# Mutational analysis of a minibinder against a DUF177 domain protein

Target sequence: MDTLKILIEELKQAGTLKDTIASWVCPGVEDIVRRQKLSVSWTAALIDDEVLVTGEIAGDITLECGRCVEEYSSPVLIKFQQAYPATVPEIDLQDELRQLLILHVPLKPLCKTECAGICQVCGKNRNLAPCRCPTGFPDQRWEKLKLKK

Starting binder, 93 residues: KKPISEAFIKLLEKAEGDPDEQEDILVEFLKELLNNKDVQKDKKNLEELLNFFKKLREHFDEDAPGQGPDSKRMLRKLDAVIDILEKKLKRIS

The two are predicted to dock like this:
Amino acid sequence: MDTLKILIEELKQAGTLKDTIASWVCPGVEDIVRRQKLSVSWTAALIDDEVLVTGEIAGDITLECGRCVEEYSSPVLIKFQQAYPATVPEIDLQDELRQLLILHVPLKPLCKTECAGICQVCGKNRNLAPCRCPTGFPDQRWEKLKLKK
Amino acid sequence: KKPISEAFIKLLEKAEGDPDEQEDILVEFLKELLNNKDVQKDKKNLEELLNFFKKLREHFDEDAPGQGPDSKRMLRKLDAVIDILEKKLKRIS
């Protein structure tokens, strides 16, 4: 169900509207491998010719670890507060919530803080099968982004 | 009175020499701005922020050759912020 639209006429009649979407169908986000049952709850209130929408996105997403490339589940709890002029005929939260999800994805996704990563010699995931290959390469878990070098 | 972008720049200057901290500061700044209802209602603040983030987006794109996945994720975050700001400006007459 695609009920992330808030009709201003309905809001004016009720004063306050709220809804919970148990299984949000979000358009694709390139950094997310898949979404696992994301829910959205929101409350809209008309205040002094303005609409204030508050709510949250909750659930889990699947990400790819930046060091070992394994997929892992990451929890999502995004609280949002958005303001709109009451002059619009409707509010569609879909795209704005998708952008909030994009912002939520960690810049450097890691499956765990102590992730050992991929061995540069044999290519094995050292978290699953530690190897004894030579480790001449310095391993800096918090490698800086190229943009800042 | 005081441009919102100046507070962000000061935070980045405090973290000079630590690019990972600077990236965290950028992401948190973006989240705080997008959840600030007073900023969302002020057309001049939105225009200032939009111009600032467009220039910042261009800066990161200029360094793009040879960029890894982290750089692409940053660009997508900047694109997401720019899209949100543009839509909010369209709603304000």

The target is a DUF177 domain-containing protein from unclassified Elusimicrobiota, possibly a single domain of it. Binder helix 5 lies along the target helix bearing Q99, I102 and L103, with salt bridges to acidic residues at both ends. Binder helix 2 reaches target loop residues L107 and K108, while binder N35 and Q40 hydrogen-bond to the strand containing target Q81.

All structures and binding outcomes here are computed, and none is measured. Each variant is built on and compared with the reference, the best design so far.

## E23F

Binder E23, in helix 2, packs against target L107. Introduced into the starting design, E23F produces a predicted gain in binding. The phenylalanine contacts both L107 and target W142, and binder L12 and P19 also pack on W142, while binder E13 pairs with target K149. An aromatic ring probably suits this hydrophobic surface better than a carboxylate does. E23F is carried forward.

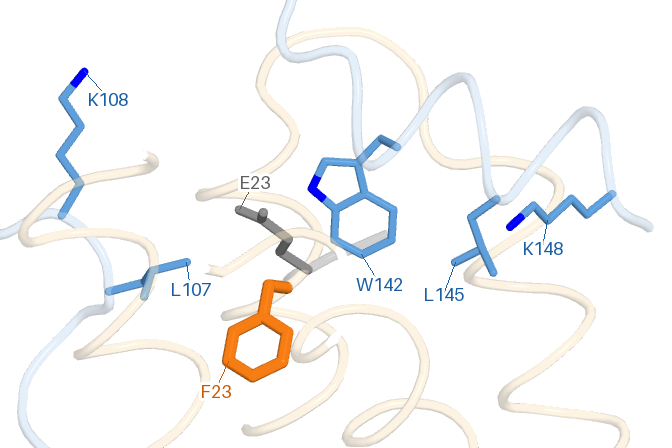
E23F near target L107 and W142, with the old side chain gray, the new one orange and target residues blue. Each close-up shows one of several predicted models, with close polar atoms joined by dashes; the discussion ignores those that don't recur across predictions.

## R76Y

Binder R76, in helix 5, forms salt bridges with target E30 and D31. The R76Y variant's predicted binding is on par with that of the reference. Tyrosine hydrogen-bonds to the backbone of target G28 and E30 and packs on E30, D31 and I102, while binder K77 pairs with D31. These contacts may offset the lost salt bridges.

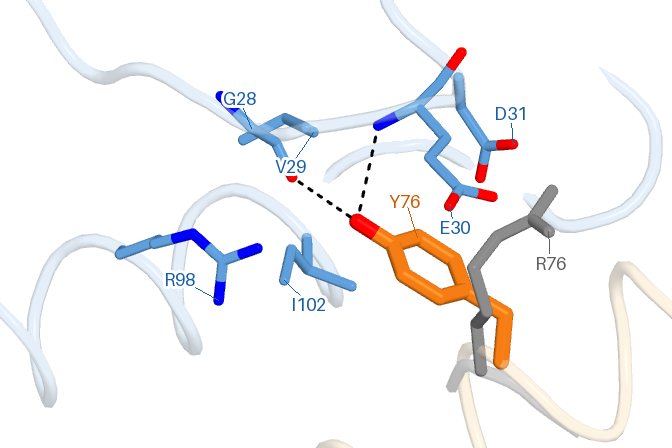
R76Y with target G28, E30, D31 and I102.

## I25V

Binder I25, in helix 2, makes no steady target contact. Versus the reference, I25V is predicted to be an equally good binder. Valine also stays clear of the target, and although binder P19 loses its backbone hydrogen bond to target W142, the smaller side chain seems tolerated.

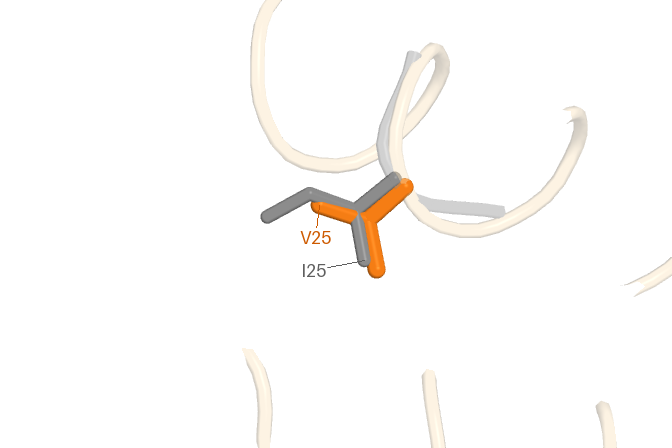
I25V, with no target residue close enough to draw.

## K77Y

Binder K77, in helix 5, hydrogen-bonds to the backbone of target I102, L103 and V105. K77Y produces a predicted loss in binding and is discarded. Tyrosine packs on target L103 and V105 to L107, and its backbone hydrogen bonds shift to the latter stretch. Binder E13, P19 and V27 lose contacts with target K149, W142 and L103, respectively. Lysine's amine probably caps the carbonyls at the end of the target helix, a role that extra packing does not replace.

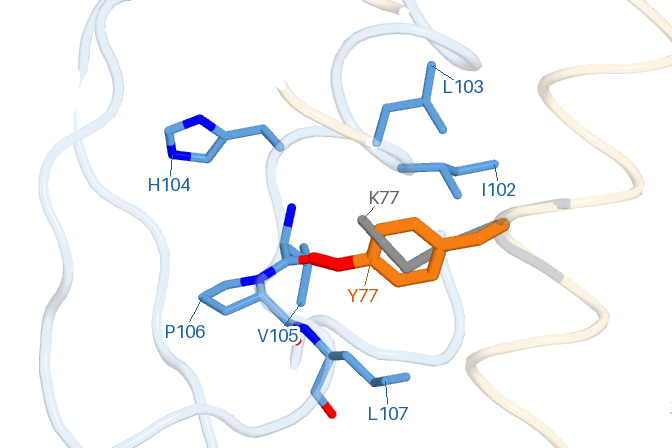
K77Y beside target residues I102 to L107.

## R76I

The reference retains R76 and its salt bridges to target E30 and D31. With R76I, computed binding is about level with the reference. Isoleucine packs on target D31, I32 and I102. Binder D18 and E21 gain salt bridges to target K108 and R67, while binder N35 and Q40 lose hydrogen bonds to the target strand. As with tyrosine, packing appears able to substitute for charge here.

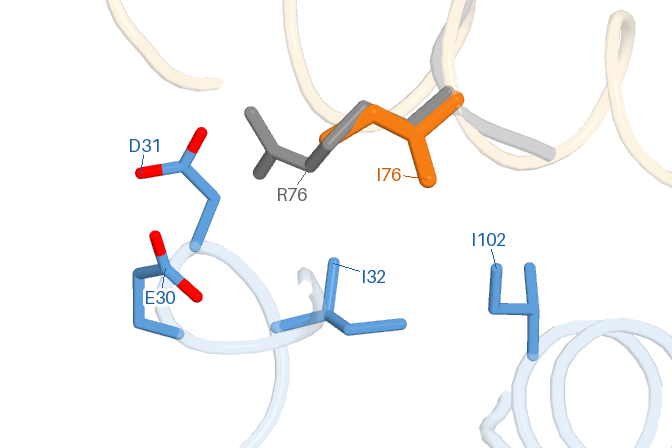
R76I with target E30, D31, I32 and I102.

## L56I

Binder L56, in helix 4, packs against target L145. The L56I variant is expected to bind as well as the reference. Isoleucine keeps the contact, suggesting that either aliphatic shape serves.

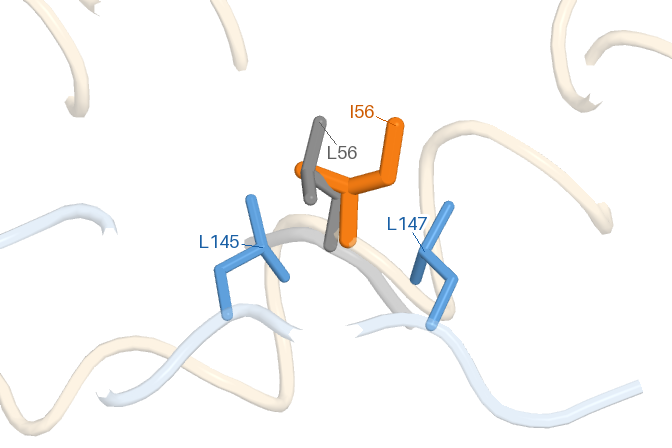
L56I near target L145 and L147.

## L30A

Binder L30, in helix 2, has no stable contact with the target. Introduced into the reference, L30A improves predicted binding. Alanine makes no contact either, but binder N35 and Q40 now pack on target Q81 and A83. Binder L12, E13 and P19 lose contacts with target W142, K149 and D139, respectively. The smaller residue may let the helices settle differently, though the contacts do not establish a cause. E23F/L30A becomes the reference.

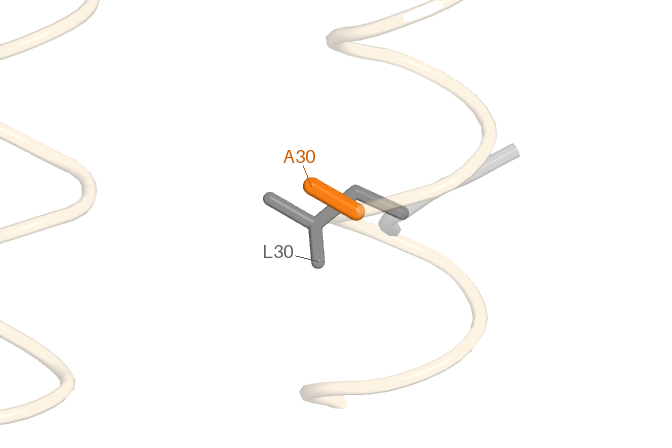
L30A, with no target residue near enough to show.

## D70L

Binder D70, in helix 5, only grazes target L107 and K108. The modelled binding of D70L matches that of the reference. Leucine packs on L107, but that residue already has several binder partners, so another may add little.

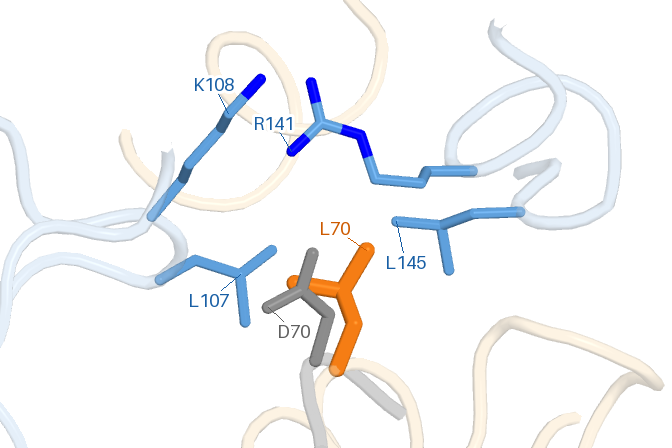
D70L with target L107, K108, R141 and L145.

## D24N

Binder D24, in helix 2, packs on target L107 and hydrogen-bonds to its backbone. Versus the reference, D24N is probably an equally good binder in the model. Asparagine scarcely reaches L107, binder D70 gains packing on target K108, and binder N35 loses packing on target Q81. The aspartate's hydrogen bond appears dispensable.

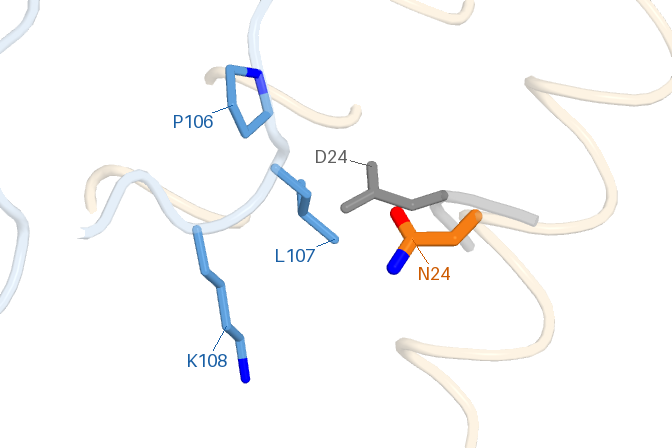
D24N beside target P106, L107 and K108.

## D24G

D24G removes the same aspartate side chain from target L107 altogether. It produces no net change in predicted binding. Glycine makes no steady contact, and binder V27 and N35 lose packing on target L103 and Q81, while binder D20 and D70 pack on target K108. Both substitutions suggest that position 24 contributes little, or that its neighbours compensate.

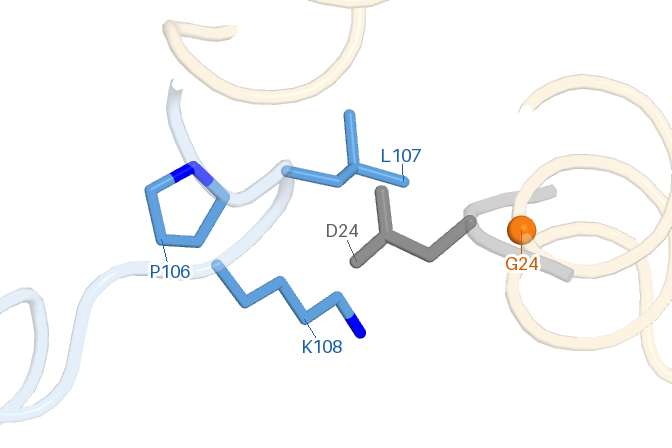
D24G with target P106, L107 and K108.

## K87N

Binder K87, late in helix 5, forms a salt bridge with target D95. Predicted binding of K87N is on par with the reference. Asparagine loses the bridge without replacing it, consistent with a peripheral ion pair worth little in water.

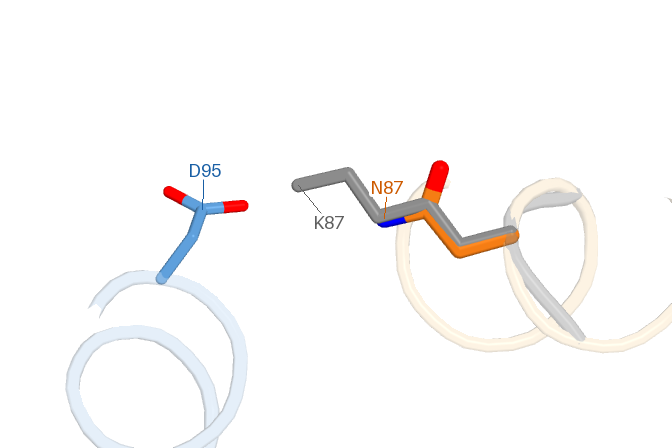
K87N and target D95.

## R73K

Binder R73, in helix 5, packs on target D31, L107 and P109, pairs with D31 and hydrogen-bonds to the L107 backbone. R73K is predicted to bind about as well as the reference. Lysine keeps only the packing on D31 and L107, and binder K77 loses its contacts with target L103. A long, positively charged side chain may be sufficient here.

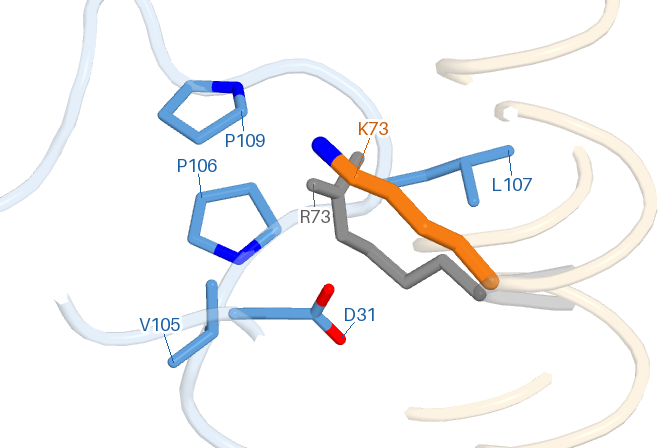
R73K among target D31, L107 and P109.

## R91M

Binder R91, near the end of helix 5, packs on target Y84 and P85 and pairs with E96. R91M leaves computed binding essentially unchanged. Methionine preserves the packing without the salt bridge, and binder N35 and K88 gain hydrogen bonds to target Q82 and the A83 backbone. Arginine's charge therefore seems replaceable.

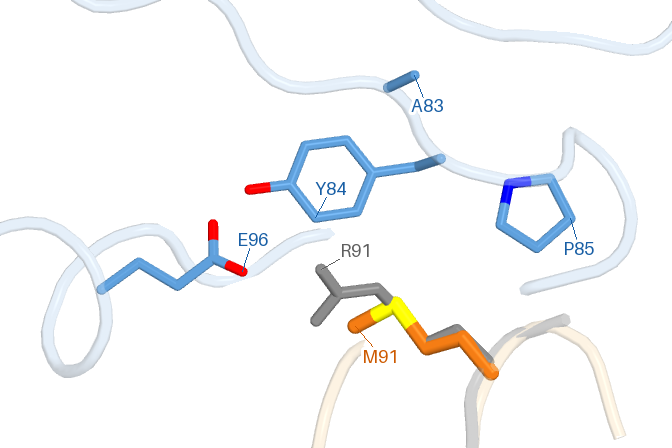
R91M with target Y84, P85 and E96.

## N35I

Binder N35, in helix 2, packs on target F80 and Q81 and hydrogen-bonds to the Q81 backbone. The N35I variant's predicted binding is weaker than that of the reference, and it is discarded. Only a hydrogen bond from the binder's own backbone to Q81 remains at this position. Binder Q40 loses packing on target A83, and binder D83 lies close to the like-charged target D95. The strand's exposed backbone probably needs a polar partner, which isoleucine cannot supply.

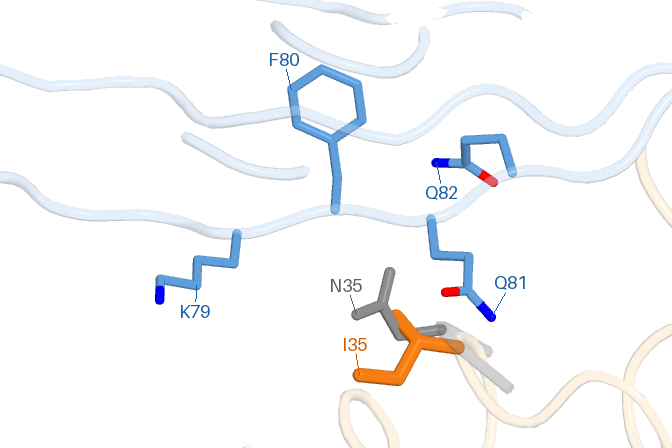
N35I against target K79 to Q82.

## E16K

Binder E16 sits in a loop without steady target contact. Versus the reference, E16K is expected to bind equally well. Lysine also finds no partner, which likely explains why reversing the charge matters little.

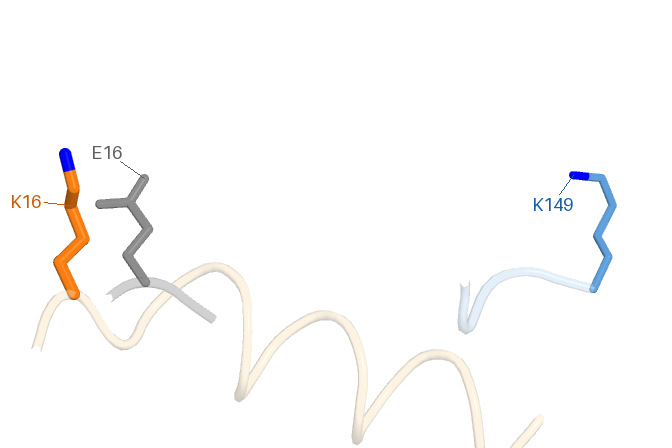
E16K and target K149.

## K88N

Binder K88, in helix 5, hydrogen-bonds to target Q82. Introduced into the reference, K88N produces a predicted gain in binding. Asparagine keeps that bond, while binder Q40 gains a hydrogen bond to Q82 and binder R91 packs on it. Binder N35 and Q40 lose their packing on target Q81 and A83. The shorter side chain may leave room for neighbours to gather around Q82. K88N is carried forward.

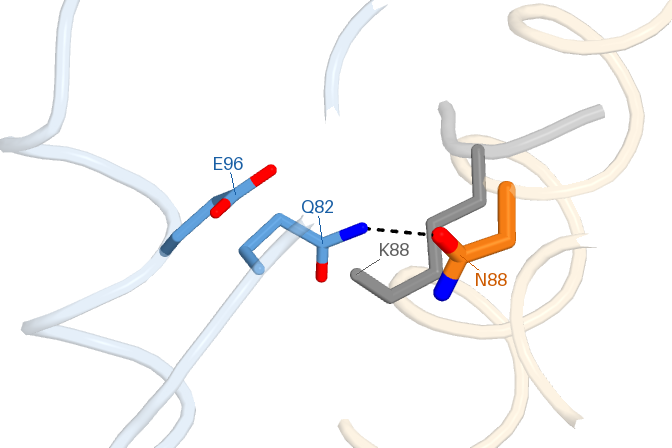
K88N with target Q82 and E96.

## The final design and what the target favors

The best design is E23F/L30A/K88N, with a confidently modelled interface and far better predicted binding than the start.

Final sequence: KKPISEAFIKLLEKAEGDPDEQFDILVEFAKELLNNKDVQKDKKNLEELLNFFKKLREHFDEDAPGQGPDSKRMLRKLDAVIDILEKNLKRIS

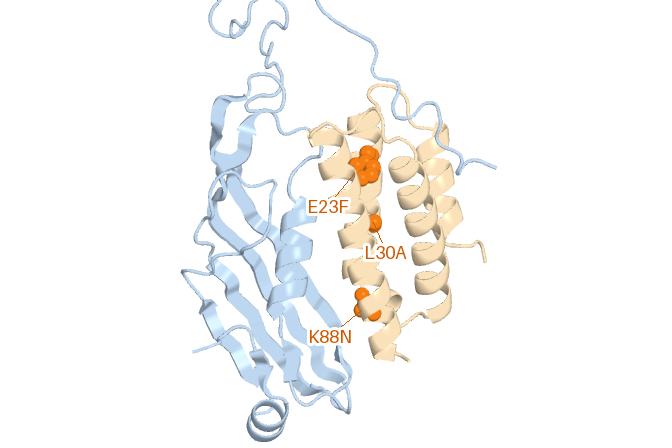
The final complex, with the target pale blue, the binder pale orange and the mutated side chains as orange spheres.

The predictions favor hydrophobic coverage of target L107 and W142, with phenylalanine at binder position 23 bridging them. Binder L12, P19 and F60 also cover W142, and binder V27, A80 and V81 pack on target L103, although these positions are untested. At binder position 30, away from the target, alanine is preferred to leucine.

The target's exposed backbone appears to call for polar side chains: lysine at binder position 77 for the helix end at target I102 to V105, and asparagine at binder position 35, supported by Q40, for the strand at target Q81. Target Q82 is better served by asparagine than by lysine at binder position 88.

The salt bridges of binder residues 73, 76, 87 and 91 can each be given up with little predicted effect, and the tested changes at 16, 24, 25, 56 and 70 are neutral. What the predictions advise against is trading the backbone-binding side chains at 35 and 77 for branched hydrophobic or bulky aromatic ones, even when the replacement packs more extensively.